# Mutations in a Minibinder Against Thioredoxin

The target is thioredoxin from Mammaliicoccus.

Target sequence: MKIIDSFDKLNEKIDAHAFTLIYVSSENCSVCKADHPIVQKMTEDYQIPAYEIVADQVPEAVGQLNLFTSPVVLLYYNQKEVHRQARIIDFDELQYRIEQITNL

Starting binder sequence: GDLEARQIIEAFDRLENQVDAGFAAGKPEEERAARNALKELFDRVAAEYDRIVAEIKDPEVRREFKNWFKIVKRILAQ

Predicted structure:
């Protein structure tokens, strides 16, 4: 996943696509490292534009998106947040939600 | 039951945070000690996994426990 280093750039990516996944990680996060390849493979399998922000490096995003823990997975559809999971990601639920949205 | 599962979840969360704190502080012995403790807990929970899951009554607790078990397994595989 391409790392985005500002909240303005993140919003540009969300605006550019009908459907986007945002992966929020933090520095020194074992859960984030363990989940990253699973998220990446899922976005590749479903061909979803996907971007990562490292919360420590983008404090404006933390405040604007209420990112209180890591990792966080966000799904945006037509520039609106439609799904969020934090800390412990249920990948069966994530896959189900992606499939619901791609079948709209 | 539900109490046992919640106590295990809390212990997983605490030990995972200790691993990250040891790494962040540049203290490899502390990081390694926390990883060893996490593995010891994981191995004990894995040995009783079917019993523990069968005794959980609250579906939300069961889902959270299973997901925590999966992520700890992945962390230990790193």
């Amino acid at each position: 996943m391409k790392i985005i280093d500002s909240f303005d750039k993140l919003n540009e990516k969300i605006d550019a696509h009908a459907f986007t996944l945002i992966y929020v990680s933090s520095e020194n996060c074992s859960v984030c490292k363990a989940d990253h390849p699973i998220v990446q493979k899922m976005t590749e399998d479903y061909q979803i534009p996907a971007y990562e922000i490292v919360a420590d490096q983008v404090p404006e995003a933390v405040g604007q998106l209420n990112l209180f823990t890591s990792p966080v997975v966000l799904l945006y559809y037509n520039q609106k947040e439609v799904h969020r999971q934090a800390r412990i990601i249920d990948f069966d639920e994530l896959q189900y939600r992606i499939e619901q949205i791609t079948n709209l | 039951g539900d109490l046992e599962a919640r106590q295990i979840i809390e212990a997983f969360d605490r030990l995972e945070n200790q691993v990250d704190a040891g790494f962040a502080a540049g203290k490899p012995e502390e990081e390694r000690a926390a990883r060893n403790a996490l593995k010891e807990l994981f191995d004990r929970v894995a040995a009783e996994y079917d019993r523990i899951v069968a005794e959980i009554k609250d579906p939300e607790v069961r889902r959270e426990f299973k997901n925590w078990f999966k992520i700890v397994k992945r962390i230990l595989a790193q």

Every structure and binding effect described here is computed, not measured.

## Trial 1: D13H/I75A/Q78T

The binder's Asp13 forms a salt bridge with target Arg87, its Ile75 rests on target Ser30 and Val31, and its Gln78 meets target Ala34. What does D13H/I75A/Q78T do?

Result: The variant scores below the parent sequence, the best design so far, and has no reliable bound structure. Lost charge pairing or reduced packing could be responsible.

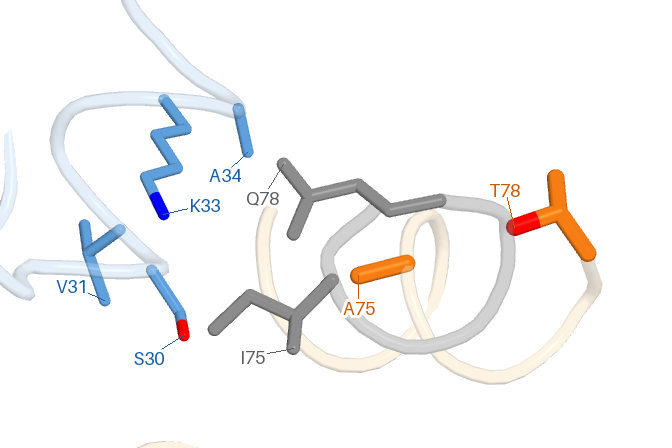
I75A and Q78T near target Ser30, Val31 and Ala34, with old side chains gray, new ones orange and target residues blue. Here and below, any dashes link polar atoms that lie close in one sampled model; the discussion ignores those that don't recur across predictions.

## Trial 2: D20H/W68I/I75W

On binder helix 1, Asp20 hydrogen-bonds to target Ser30 and lies against Asn28 and Cys29. On helix 3, Trp68 covers target Arg87 and Ile88, and Ile75 meets target Ser30 and Val31. How does D20H/W68I/I75W fare?

Result: Computed binding goes down, and the binder cannot be placed with confidence. Histidine may fail to reproduce the aspartate's hydrogen bonds, though either accompanying mutation could explain the loss.

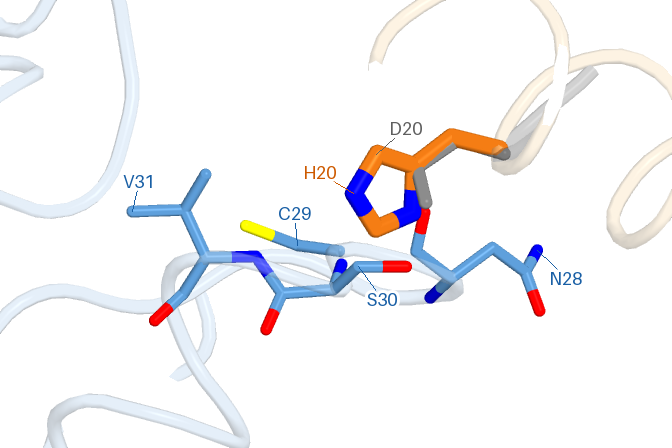
D20H, overlaid on the parent's pose, beside target Asn28, Cys29 and Ser30.

## Trial 3: W68L

Can leucine alone replace the binder's Trp68 against target Arg87 and Ile88?

Result: W68L is predicted to be damaging, with no dependable pose. Leucine is hydrophobic, but probably cannot cover as much of the target as a broad, flat ring does.

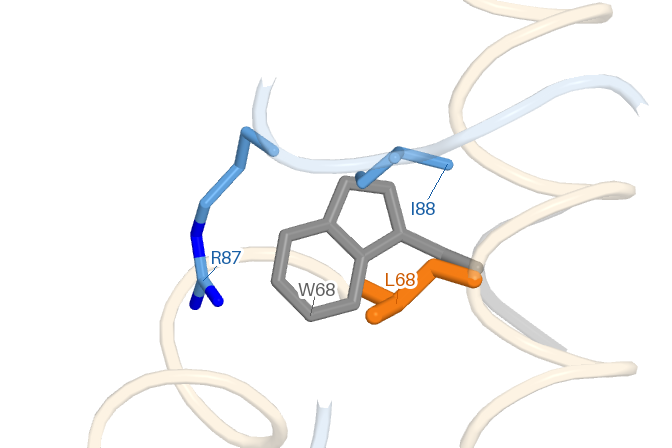
W68L beside target Arg87 and Ile88.

## Trial 4: W68I

Isoleucine branches closer to the backbone. What happens when it replaces binder Trp68 over target Arg87 and Ile88?

Result: The calculation disfavors W68I, and the docking is again uncertain. Two aliphatic shapes both lose, suggesting that this site needs a ring's size or flatness.

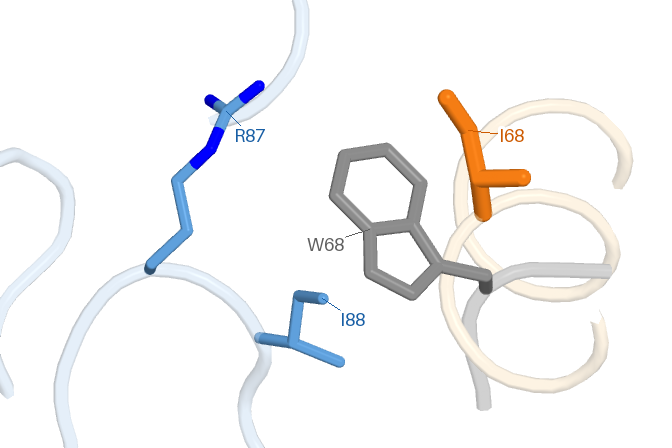
W68I beside target Arg87 and Ile88.

## Trial 5: E16F/I75L/Q78T

Binder Glu16 touches target Val31 and pairs with Arg87, while binder Ile75 and Gln78 line target Ser30, Val31 and Ala34. Which way does E16F/I75L/Q78T move the prediction?

Result: The set is predicted to destabilize the complex, and no trustworthy pose emerges. Phenylalanine might crowd target Val31, but its effect cannot be separated from the others.

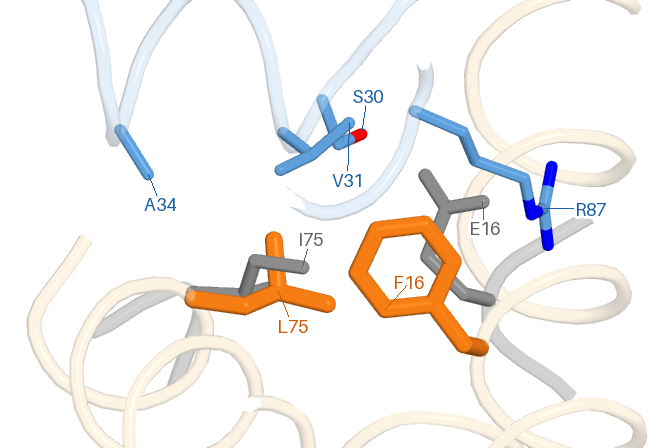
I75L and E16F with target Ser30, Val31, Ala34 and Arg87.

## Trial 6: A24E/E48D/I75V

In the binder, Ala24 touches target Asn28, Glu48 on helix 2 has no lasting target contact, and Ile75 meets target Ser30 and Val31. What follows from A24E/E48D/I75V?

Result: These mutations are predicted to be tolerated, scoring about level, and the parent sequence stays. Binder Glu24 and Val75 keep the old contacts, which may explain the tie. Binder Gln78 also reaches target Lys33, without evident benefit.

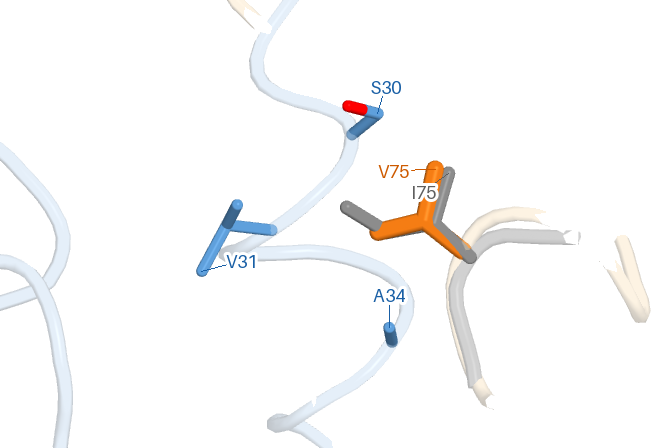
I75V near target Ser30, Val31 and Ala34.

## Trial 7: F23A

Phe23, on binder helix 1, leans against Asn28 in a target loop. What happens when F23A removes its ring?

Result: Computed binding goes up sharply, and this variant becomes the parent sequence. Binder Ala23 still touches target Asn28, so no new contact explains the gain. Perhaps the bulky ring fits poorly against this polar loop, where a methyl group sits comfortably.

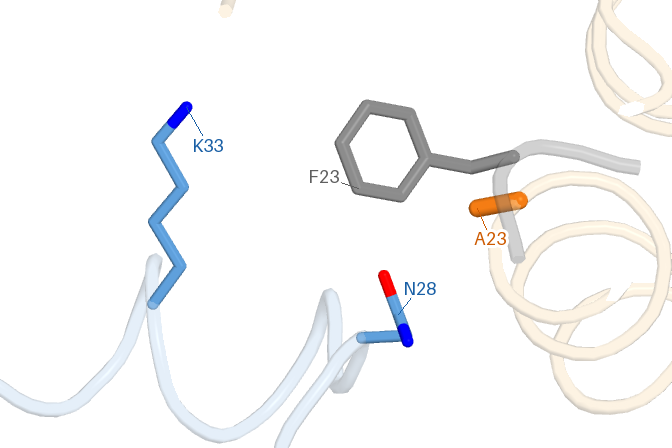
F23A with target Asn28 and Lys33.

## Trial 8: E16L/R35Y/I75F

Binder Glu16 contacts target Val31 and Arg87, binder Arg35 grazes target Ser30, and binder Ile75 covers target Ser30 and Val31. How does E16L/R35Y/I75F compare?

Result: It scores far below the parent sequence. In the binder, Leu16 only brushes the target, Tyr35 has no stable contact, and Phe75 keeps target Ser30 but loses Val31. Poorer packing around that hydrophobic valine is a plausible cause.

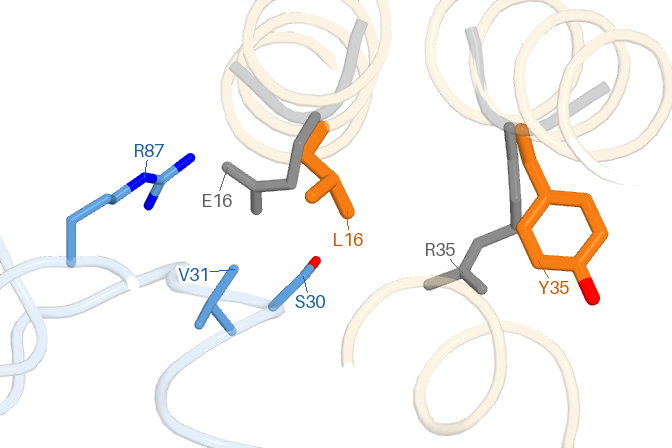
E16L and R35Y near target Ser30, Val31 and Arg87.

## Trial 9: I71Q/R74Y/I75E

Along binder helix 3, Ile71 and Ile75 both touch target Val31, while Arg74 pairs with target Asp35 and lies against Ile38. What does I71Q/R74Y/I75E do here?

Result: It is strongly disfavored by the calculation, which finds no convincing pose. Polar side chains likely suit target Val31 poorly, and tyrosine cannot form the salt bridge.

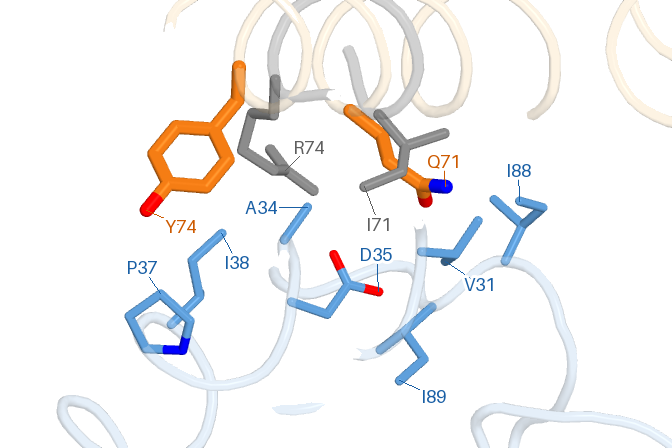
R74Y and I71Q, overlaid on the parent's pose, near target Val31, Asp35 and Ile38.

## Trial 10: E16L/V61L/R74M

The binder's Glu16 and Arg74 form salt bridges with target Arg87 and Asp35 respectively, while its Val61 has no regular target partner. What comes of E16L/V61L/R74M?

Result: The combination is predicted to be advantageous and becomes the parent sequence. Binder Met74 settles against target Ala34 and Ile38, and binder Asp20 gains packing against target Ser30. The new Leu16 only skims the target, and Leu61 makes no steady contact. Packing may outweigh the two lost salt bridges, but no single mutation can take the credit.

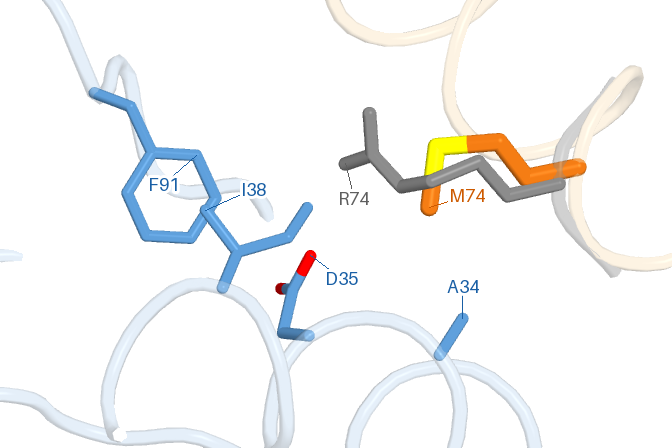
R74M among target Ala34, Asp35, Ile38 and Phe91.

## Trial 11: I71A/M74R/I75V

Binder Ile71 touches target Val31, binder Met74 meets target Ala34 and Ile38, and binder Ile75 covers target Ser30 and Val31. What if I71A/M74R/I75V shortens both isoleucines and restores the arginine?

Result: This set is predicted to stabilize the complex and is carried forward as the parent sequence. Binder Arg74 regains target Asp35 and lies along Ile38 and Phe91. Binder Ala71 meets target Ile88, and binder Val75 keeps its predecessor's contacts.

Elsewhere, the binder's Leu16 and Gln78 gain target Val31 and Ala34 respectively, while its Asp20 loses packing against target Ser30. Smaller side chains may let helix 3 sit more snugly, though the contributions are not separated.

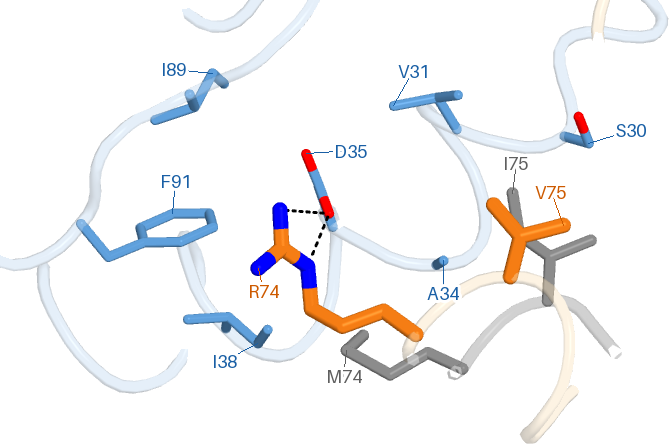
M74R and I75V with target Ser30, Val31, Asp35, Ile38 and Phe91.

## Trial 12: N17Y

Binder Asn17 hydrogen-bonds to target Arg87. What difference does a tyrosine make?

Result: Computed binding holds about steady, and the parent sequence is kept. Binder Tyr17 finds no lasting contact, and binder Trp68 loses its packing against target Arg87. The contacts do not explain why these losses cost so little.

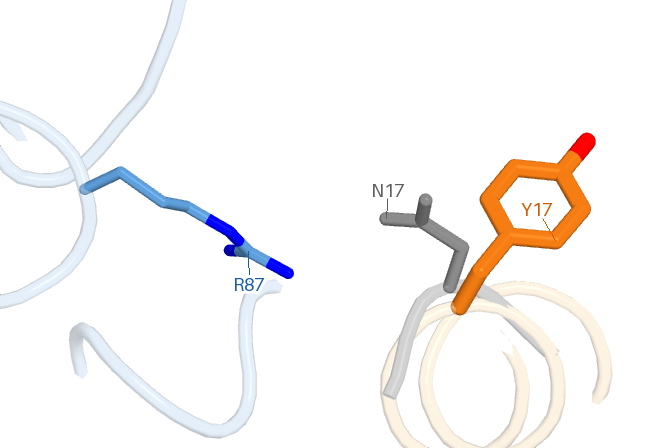
N17Y with target Arg87.

## Trial 13: V19I/A24E/W68Y

In the binder, Val19 grazes target Ser30, Ala24 touches target Asn28, and Trp68 covers target Arg87 and Ile88. Where does V19I/A24E/W68Y land?

Result: It scores about level with the parent sequence and is not adopted. Binder Ile19 and Glu24 preserve the earlier contacts, while binder Tyr68 holds only target Ile88. An aromatic ring may supply what leucine and isoleucine lack here, although those were tried in a different parent.

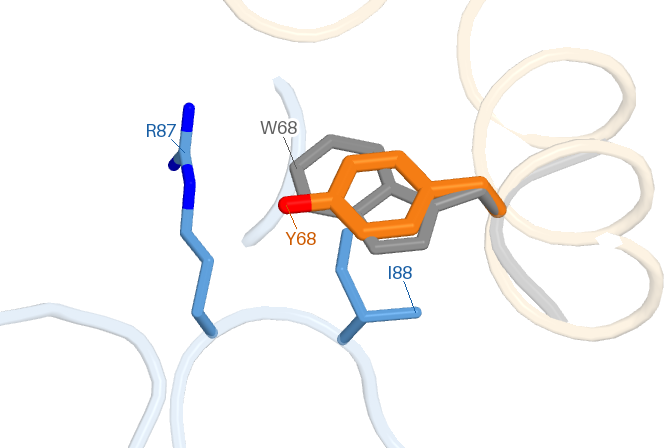
W68Y beside target Arg87 and Ile88.

## Trial 14: A23Y/A24Y/A71Y

The binder's Ala23 and Ala24 touch target Asn28, and its Ala71 touches target Ile88. What if all three become tyrosine?

Result: The change is predicted to be severely damaging, leaving no credible bound arrangement. Crowding is likely, consistent with the gain from F23A, but any of the rings could be responsible.

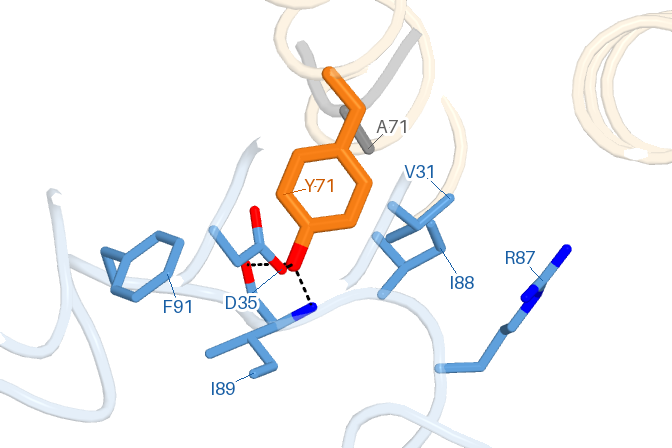
A71Y among target Val31, Asp35, Ile88 and Phe91.

## Trial 15: D13S/V19A/W68Y

Binder Asp13 pairs with target Arg87, binder Val19 brushes target Ser30, and binder Trp68 spans target Arg87 and Ile88. How does D13S/V19A/W68Y fare?

Result: The calculation neither favors nor disfavors it, so the parent sequence stands. Binder Ser13 and Ala19 make no persistent target contact, while binder Tyr68 retains target Ile88. The salt bridge appears dispensable in this setting.

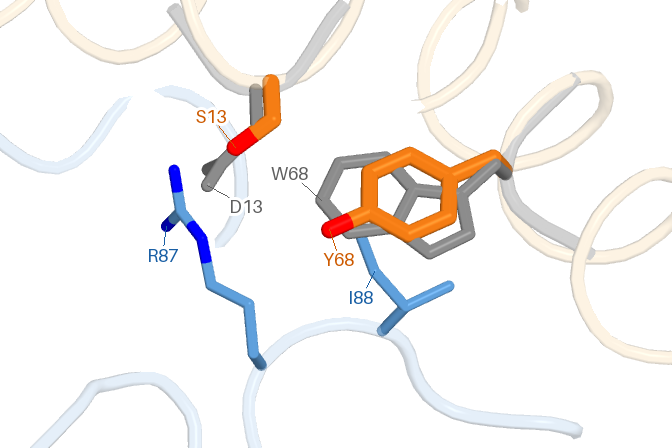
W68Y and D13S near target Arg87 and Ile88.

## Trial 16: A11G/D13E/W68Y

The binder's Ala11 has no steady target contact, its Asp13 pairs with target Arg87, and its Trp68 rests on target Arg87 and Ile88. What does A11G/D13E/W68Y bring?

Result: It is predicted to be tolerated, without clear gain, and the parent sequence remains. Binder Glu13 keeps the salt bridge, and binder Tyr68 again meets target Ile88. Variants with and without this bridge tie, suggesting that it contributes little.

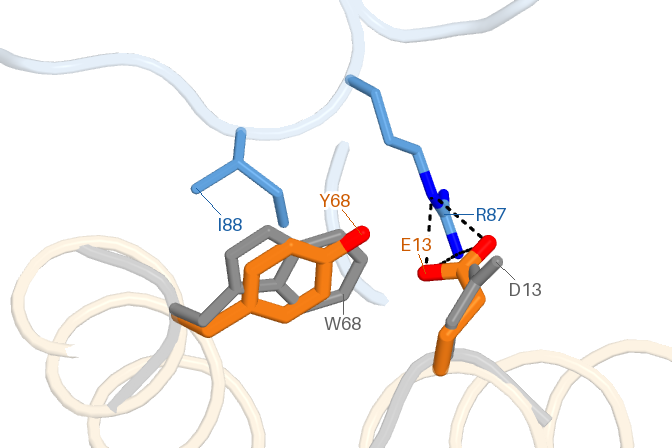
W68Y and D13E near target Arg87 and Ile88.

## The design with E16L/F23A/V61L/I71A/I75V

The best design overall comes from trial 11 and scores far above the start, with a confidently predicted interface.

Final sequence: GDLEARQIIEAFDRLLNQVDAGAAAGKPEEERAARNALKELFDRVAAEYDRIVAEIKDPELRREFKNWFKAVKRVLAQ

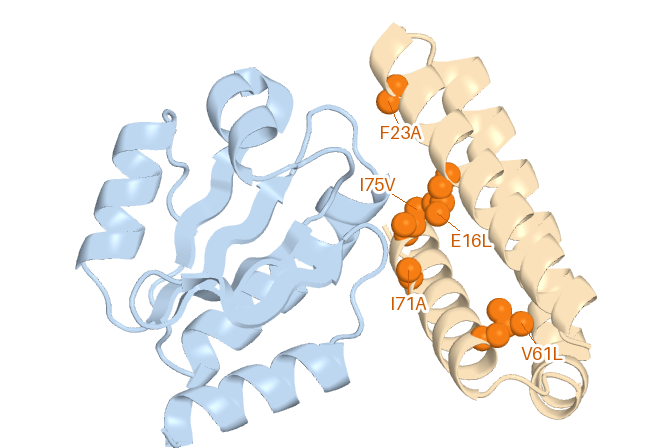
The whole final complex, with the target pale blue, the binder pale orange and side chains that differ from the start as orange spheres.

What, then, does this target want? On binder helix 1, the predictions favor a small side chain at position 23, facing target Asn28; F23A is the only gain traced to a single mutation. Binder Asp20 supplies hydrogen bonds to target Ser30, and binder Leu16 covers target Val31. Binder positions 13 and 17 appear more permissive, and position 24 accepts alanine or glutamate.

On binder helix 3, the predictions favor an aromatic ring at 68 against target Ile88, together with compact nonpolar residues such as alanine at 71 and valine at 75. Position 74 suits a long side chain reaching target Ile38, with arginine also pairing with target Asp35.

The predictions argue against leucine or isoleucine at binder position 68 and phenylalanine at 23. With less certainty, since the mutations come in groups, they also discourage histidine at 20 and large rings or polar side chains at 71 and 75.